The target is a four helix bundle protein from a Gemmatimonadota bacterium: MLLTQSMNGTLVSMDSYRSLEAWKQAHAAVILAHKVTEGLKQSKYWAIFDQLRRAVISIEANIVEGYALQSQAQCLKHLWIAFGSAAESECLVRAVAELGYLDPSVTAELEVLLGGALRTLRGLLRNPPRNPHAPRTTHHARLVHAPRTTHV

The starting design was a 69-residue minibinder: MSEEEIEKILARKRVKAFRIVMKEVKEIGGDEDELIDAFSYRFDPETIKKLIKALENTDDPDEVVKIIQ

Backbone model:
């Protein structure tokens, strides 16, 4: 099973999204939310924790999916799903904090991570990435001037 | 706290999340299609259209939560 996997899909996925602050913040939120809810499946509040776990996973998964797609429109669709999932996740964390179901230091850390993901996703939506996988075509008469957000 | 009280808290938080996204869509010049995308994970398009209309008529989340309860 050695190298066929890493030569194709993995290389594209790893290179295009791992440098994004939005992905780093979402990934950290996924790890933390799952770690702190791991022993809580027997809780009468499990439905809330399950919803939180699903919402944070949706952030990361949609960032990854958006950057794997071949068109800017499809990428943006997934980035909007990620943004909506991040907003839901932050609100669920605030509900958990108000209810006292997790340690306040944990909910504060999740709020920081999710607030960061919201801010960085907002930036991507306002300055959308150029199609990450399309060949660079020099020019087409696009009627809308989207600023190029490249630092390269 | 009762299950009903917990569900009310969650519904209010979800309306707040929806308002956050609606504000961002408006600021970048988008329309209901972006909102449908953003919440397709949780709501069908008809529910989203109802939420948009309700939030245009009130800022009170308690008046809006009935749509998602």

The binder's first helix lay along a stretch of the target running from Tyr45, Ile48 and Leu99, past Cys91 and Ala87, to Phe83 and Trp80. Its second helix and the following loop reached the target's Lys77, Trp80 and Ser58. Charged target residues, including Glu88, Glu98, Arg122 and Arg126, bordered the site. All structures and changes in binding described here came from computer prediction, with nothing measured in the lab.

The first candidate changed Arg14 to Ser, and predicted affinity stayed about the same. In the first helix, the arginine had formed a hydrogen bond with target Gln51 and a salt bridge with Glu88. Serine made only a hydrogen bond to Glu88, which suggests that the salt bridge was dispensable. The starting design was kept.

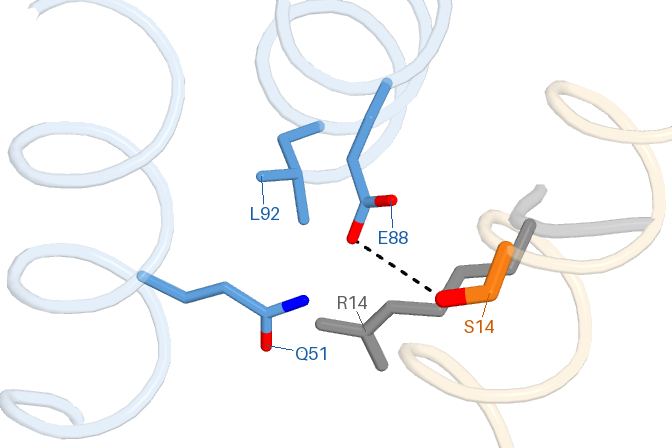
Arg14 to Ser near target Gln51, Glu88 and Leu92, with the old side chain in gray, the new one in orange and target residues in blue. The close-ups each come from a single predicted structure, whose polar contacts are dashed; the description keeps to bonds found in a majority of the models.

Ala38 to Phe, together with Tyr41 to Phe, was predicted to bind much more weakly. Ala38, in the second helix, had rested against target Trp80, while Tyr41, in the loop, had touched Ser58 and hydrogen bonded to the backbone of Arg54. Phenylalanine adds bulk at the first position and removes a hydroxyl at the second. The candidate could not be placed reliably on the target and was dropped.

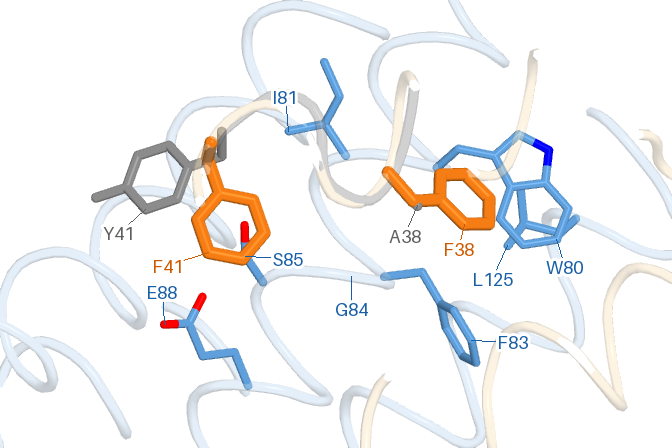
Ala38 to Phe and Tyr41 to Phe, overlaid on the earlier pose, near target Trp80, Ile81, Gly84 and Glu88.

Asp37 to Pro with Ser40 to Thr underperformed in silico. Proline kept the aspartate's contact with target Lys77, and threonine lost the serine's faint touch on Ile81. Proline may have strained the second helix, though the contacts leave the cause open. Neither mutation was kept.

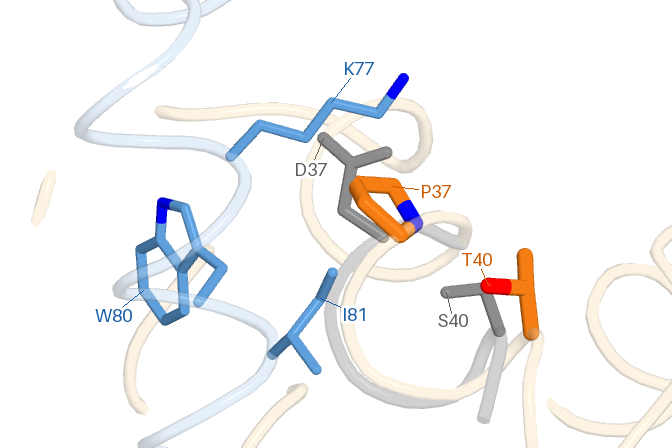
Asp37 to Pro and Ser40 to Thr beside target Lys77, Trp80 and Ile81.

With Ala38 to Phe alone, predicted affinity fell sharply, and again no dependable binding position emerged. This mutation was therefore enough to disrupt the modelled complex. The likely reason is that alanine's methyl group sat so close to target Trp80 that a ring had no room.

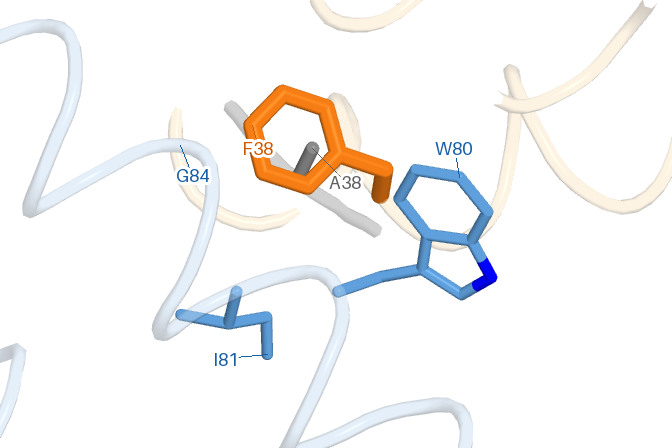
Ala38 to Phe beside target Trp80, Ile81 and Gly84.

Changing Ile28 to Leu made the modelled interaction stronger. Near the end of the first helix, isoleucine had lain against target Trp80 and Arg126. Leucine kept both and also reached Leu125. It branches farther from the backbone, which may have let it fit this hydrophobic patch more fully. This became the best design so far.

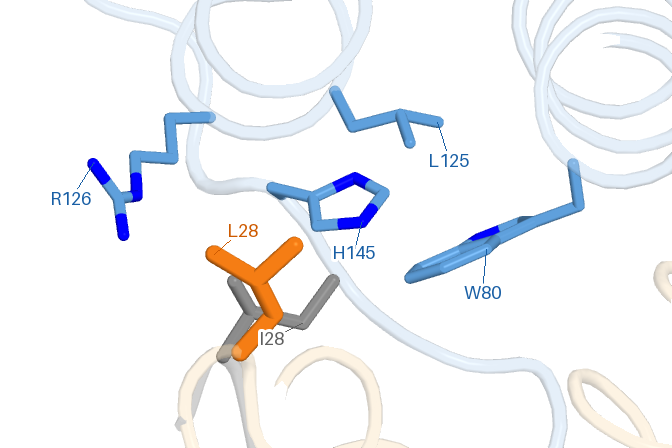
Ile28 to Leu among target Trp80, Leu125 and Arg126.

The next candidate combined Val25 to Met with Arg42 to His, and its predicted affinity was lower. Methionine met target Trp80 just as valine had. In the loop, Arg42 had by now been hydrogen bonding to target Gln51, whereas histidine bonded to Glu88. The binder's Tyr41 also lost its packing against target Arg54 and Ser58, so a rearranged loop may have contributed. The pair was discarded.

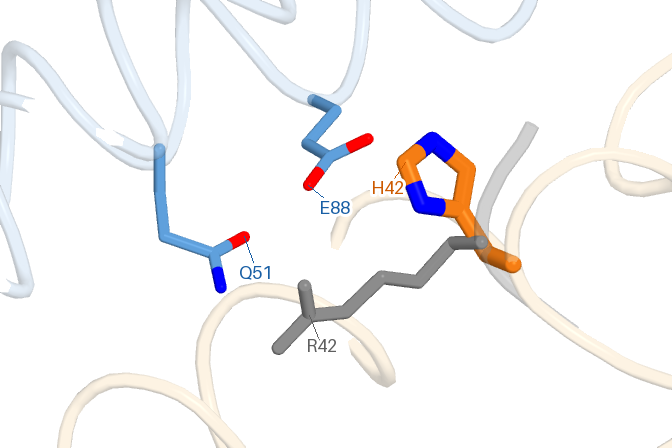
Arg42 to His near target Gln51 and Glu88.

Asp33 to Trp plus Ala38 to Thr underperformed badly in silico. Position 33 had no lasting contact with the target before or after. Threonine only grazed target Trp80, Ile81 and Gly84, and the binder's Glu34 came away from Trp80. That fits the idea of a cramped position 38, although the new tryptophan could share the blame.

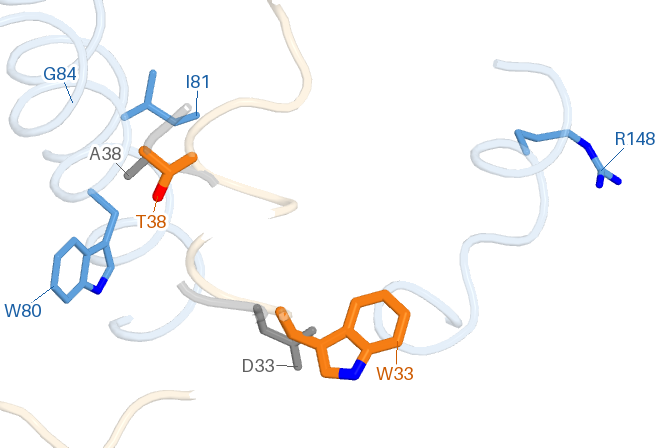
Asp33 to Trp and Ala38 to Thr, with target Trp80, Ile81, Gly84 and Arg148.

For Leu10 to Phe with Ala38 to Leu, the modelled interaction got far weaker. The original residues had sat against target Ile48 and Trp80 respectively, and the enlarged pair yielded no trustworthy complex. Crowding at position 38 could account for this, so it says little about phenylalanine at position 10. The best design so far still carried only Leu28.

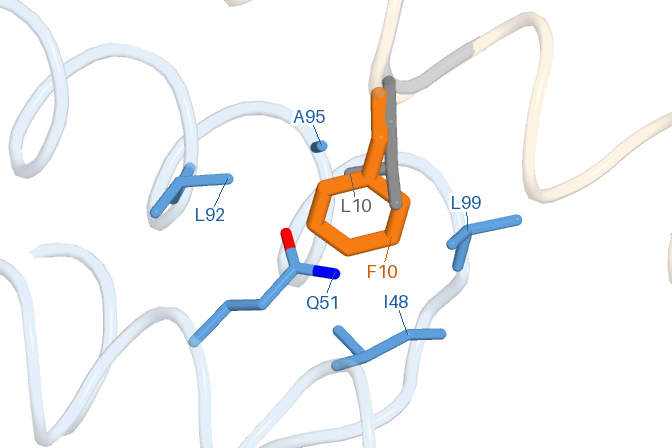
Leu10 to Phe near target Ile48, Gln51, Leu92 and Ala95.

Ile9 to Leu and Glu34 to Asp together increased predicted affinity. In the first helix, isoleucine had only brushed the target, while leucine settled against its Glu98 and Leu99. In the second helix, the shorter aspartate stayed against target Trp80 and added a hydrogen bond, a natural pairing for a carboxylate and the tryptophan ring's NH. The binder's Leu28 also gained contact with target Arg122. Either mutation could have helped, and both were carried forward.

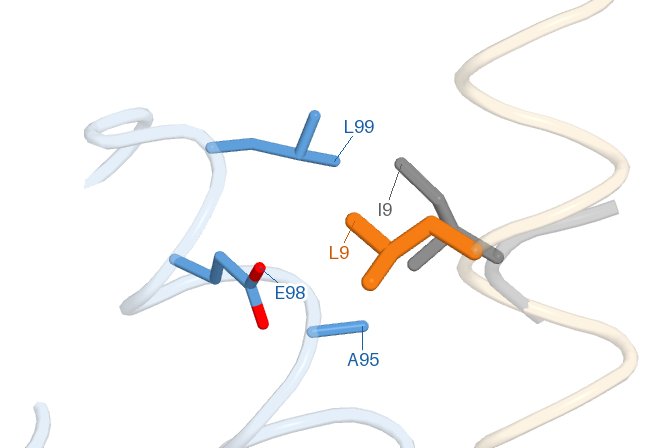
Ile9 to Leu beside target Ala95, Glu98 and Leu99.

A candidate with Leu9 to Ala and Glu27 to Arg was predicted to bind far more weakly. Alanine gave up the leucine's contacts with target Glu98 and Leu99. Glu27, in the first helix, had formed a salt bridge with target Arg122, and its replacement found no stable partner. Lost packing and a positive charge near the target's arginines are both plausible causes. Neither mutation stayed.

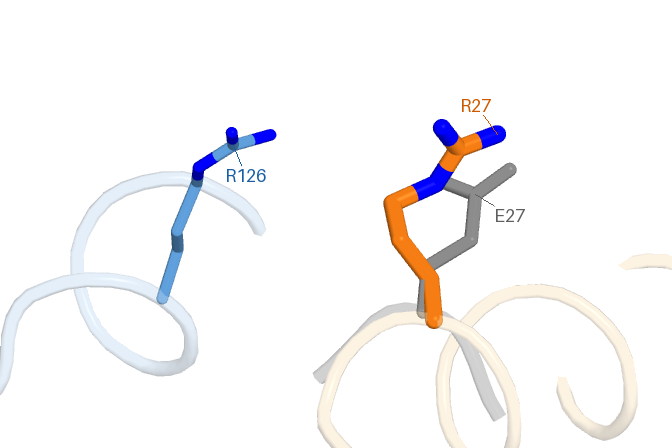
Glu27 to Arg near target Arg126, with the earlier binder overlaid on the new pose.

Predicted affinity also dropped steeply for Leu10 to Lys with Val25 to Leu, and the pair was rejected. The new residues still touched target Ile48 and Trp80 respectively, though the binder's Leu28 lost Arg122. A charged lysine may be costly beside hydrophobic Ile48, but the contacts alone do not explain so large a fall.

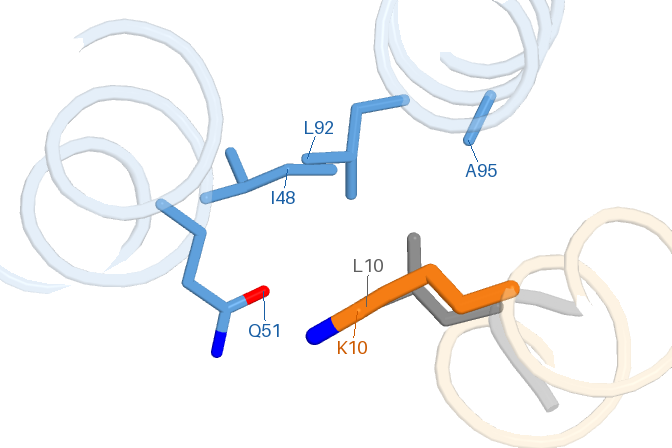
Leu10 to Lys near target Ile48, Gln51, Leu92 and Ala95.

Ala38 to Phe was then tried on the best design so far, and predicted affinity was much lower. This time the ring found a place against target Lys77 and Trp80, but the binder shifted. Its Asp34 lost packing on target Trp80, Leu28 left Arg122 and Ile6 left Leu99. The ring apparently fitted only by displacing other parts of the interface, so alanine remained.

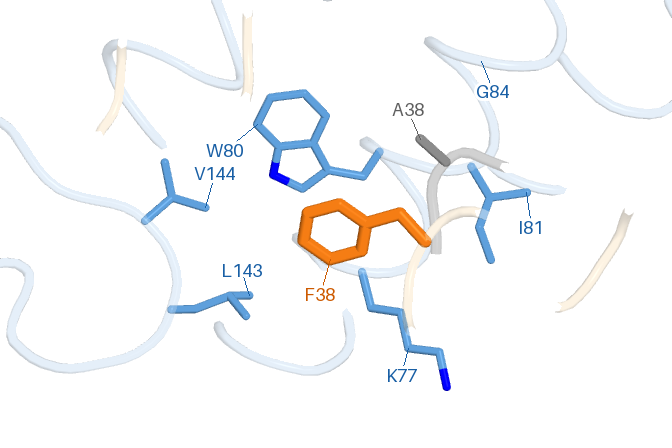
Ala38 to Phe with target Lys77, Trp80, Ile81 and Gly84.

Lys13 to Met combined with Arg14 to Gln outperformed the best design so far in silico. Lysine had lain across target Cys91, Arg94 and Ala95 and formed a salt bridge with Glu98. Methionine, flexible and uncharged, nestled against Cys91, Leu92 and Ala95, a surface that suits a hydrophobic side chain. Glutamine kept only slight contact with the arginine's partners, target Gln51 and Glu88.

The binder also moved, bringing its Ile6 and Leu9 off target Leu99 and onto Ile48, while its Tyr41 lost the hydrogen bond to target Arg54. Hydrophobic packing may have outweighed the lost polar contacts, although the mutations' effects cannot be separated. Both were kept.

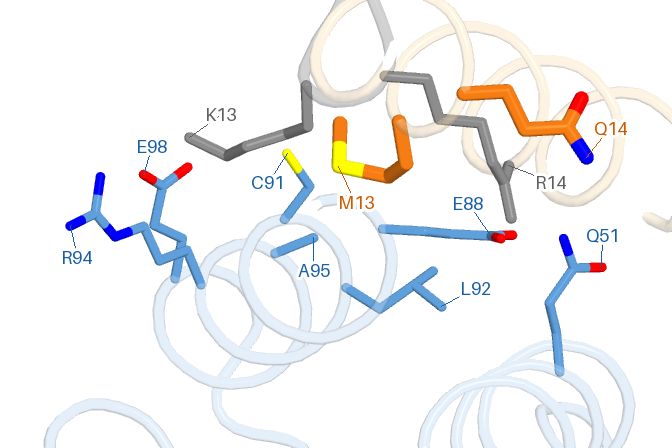
Lys13 to Met and Arg14 to Gln near target Gln51, Glu88, Cys91, Leu92, Ala95 and Glu98.

Glu24 to Asp with Lys26 to Glu left predicted affinity essentially unchanged. Aspartate preserved both the packing on target Phe83 and the salt bridge with Arg122, so either acid seemed to serve in this part of the first helix. Position 26 stayed clear of the target. The pair was not adopted.

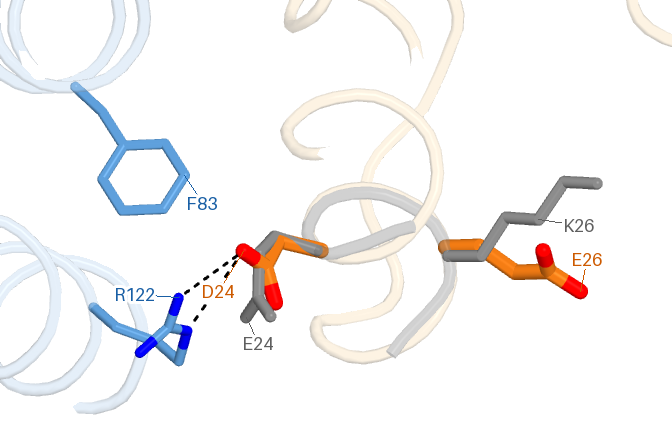
Glu24 to Asp and Lys26 to Glu, with target Phe83 and Arg122.

Asp37 to Ser performed about equally in silico and was also set aside. Serine touched target Lys77 as aspartate had, suggesting that this contact did not need a negative charge.

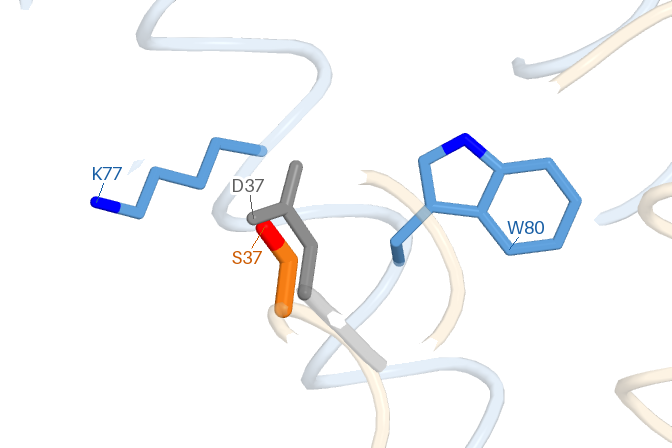
Asp37 to Ser beside target Lys77 and Trp80.

With Glu27 to Asp and Tyr41 to His, the modelled interaction held roughly steady. The shorter acid lost the salt bridge to target Arg122, while histidine rested on Ile81, which tyrosine had only skimmed. Either both effects were small or they offset each other. The best design so far was unchanged.

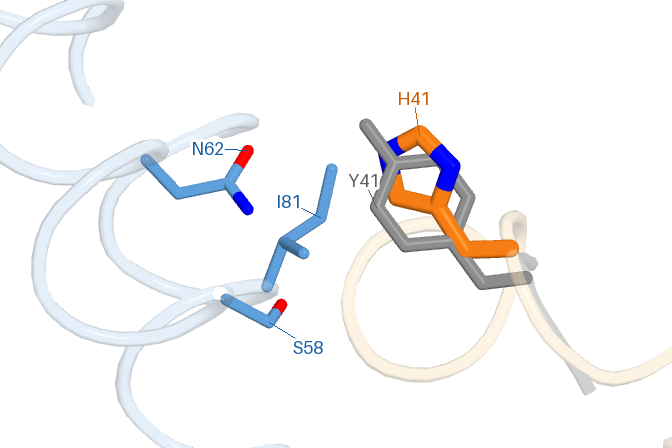
Tyr41 to His near target Ser58, Asn62 and Ile81.

Ile6 to Val alongside Phe39 to Tyr decreased predicted affinity. Early in the first helix, the smaller valine held on to target Ile48 but lost Tyr45. In the second helix, tyrosine lost the phenylalanine's light contact with target Gly84. The binder's Ala17 and Ile20 also slipped off target Ala87, so looser packing may explain the result. Both mutations were dropped.

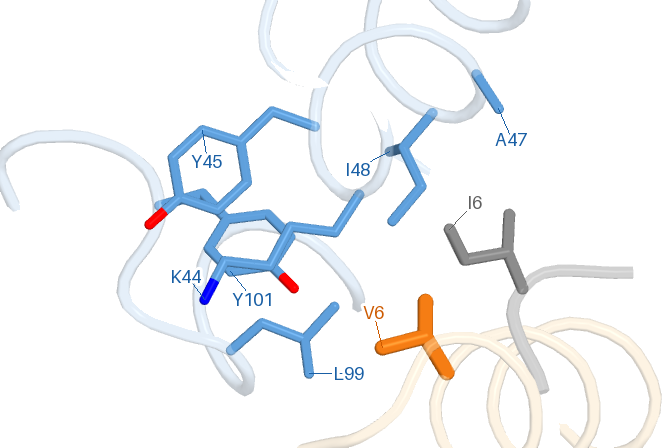
Ile6 to Val among target Tyr45, Ile48, Leu99 and Tyr101.

The candidate carrying Gln14 to Ala and Ile20 to Phe was predicted to bind more tightly. Alanine, like glutamine, hardly engaged the target. Midway along the first helix, isoleucine had touched target Ala87, and phenylalanine covered both Ala87 and Phe83. The binder's Phe39 and Arg42 also gained packing on target Gly84 and Glu88 respectively. The added aromatic contact is an appealing explanation, though it was not tested alone. This became the best design so far.

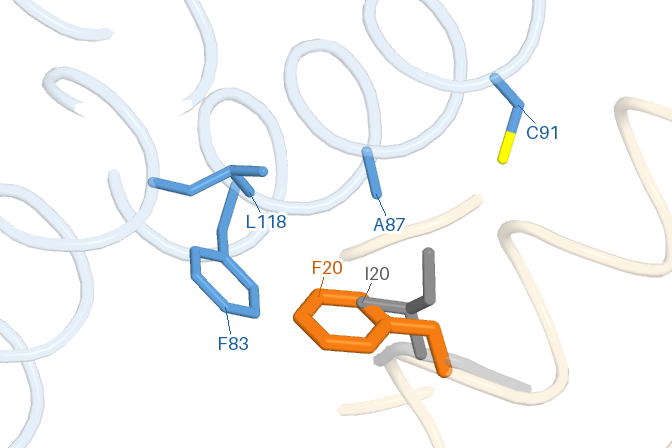
Ile20 to Phe beside target Phe83, Ala87, Cys91 and Leu118.

Lys16 to Leu made no appreciable difference to predicted affinity and was not kept. Both side chains only grazed target Cys91 from the first helix, so the extra hydrophobicity probably had little to cover.

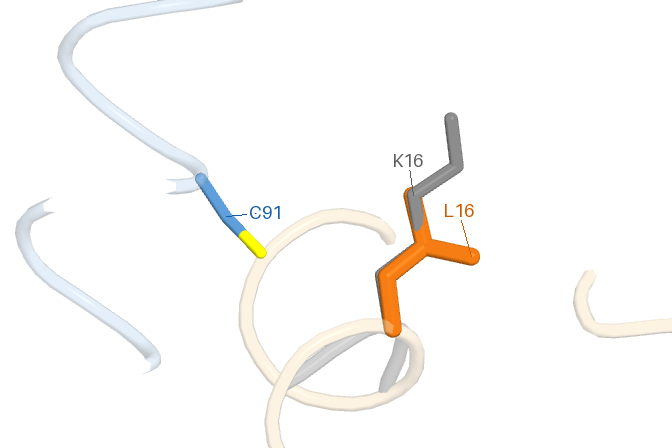
Lys16 to Leu near target Cys91.

The best design overall carried Leu9, Met13, Ala14, Phe20, Leu28 and Asp34. Its interface was modelled with confidence, and it was predicted to bind much more tightly than the starting design: MSEEEIEKLLARMAVKAFRFVMKEVKELGGDEDDLIDAFSYRFDPETIKKLIKALENTDDPDEVVKIIQ

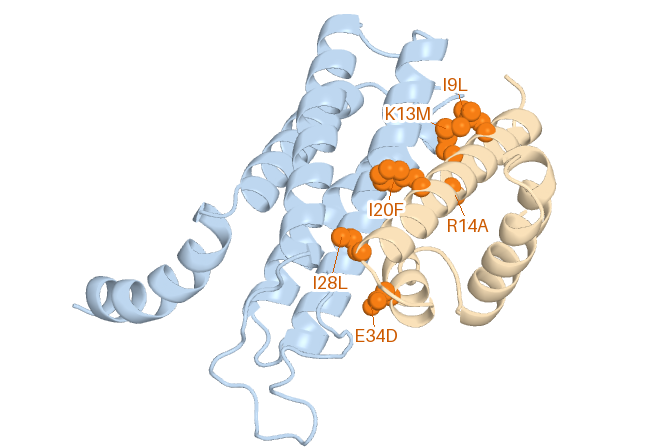
The final complex, with the target in pale blue, the binder in pale orange and side chains that differ from the start as orange spheres.

Against this target, the predictions favor a continuous hydrophobic face on the binder's first helix. Ile6, Leu9 and Leu10 gather around target Ile48, and Met13 covers target Cys91, Leu92 and Ala95. The binder's Phe20 and Val21 meet target Phe83, while its Val25 and Leu28 lie against target Trp80. Leucine at position 28 was the one gain traced to a single mutation.

The favored polar contacts are an acid at binder position 24 facing target Arg122 and an aspartate at position 34 hydrogen bonding to target Trp80. The binder's Glu27 and Arg42 also form salt bridges, with target Arg122 and Glu88, though their value is less clear. Binder positions 14 and 37 appear not to need a charge, and position 16 gained nothing from leucine.

Above all, the predictions favor keeping binder position 38 as small as alanine, since every candidate with a larger residue beside target Trp80 fared far worse. On weaker evidence from paired mutations, they also argue against shrinking positions 6 or 9, placing a positive charge at 10 or 27, and putting proline at 37 in the second helix.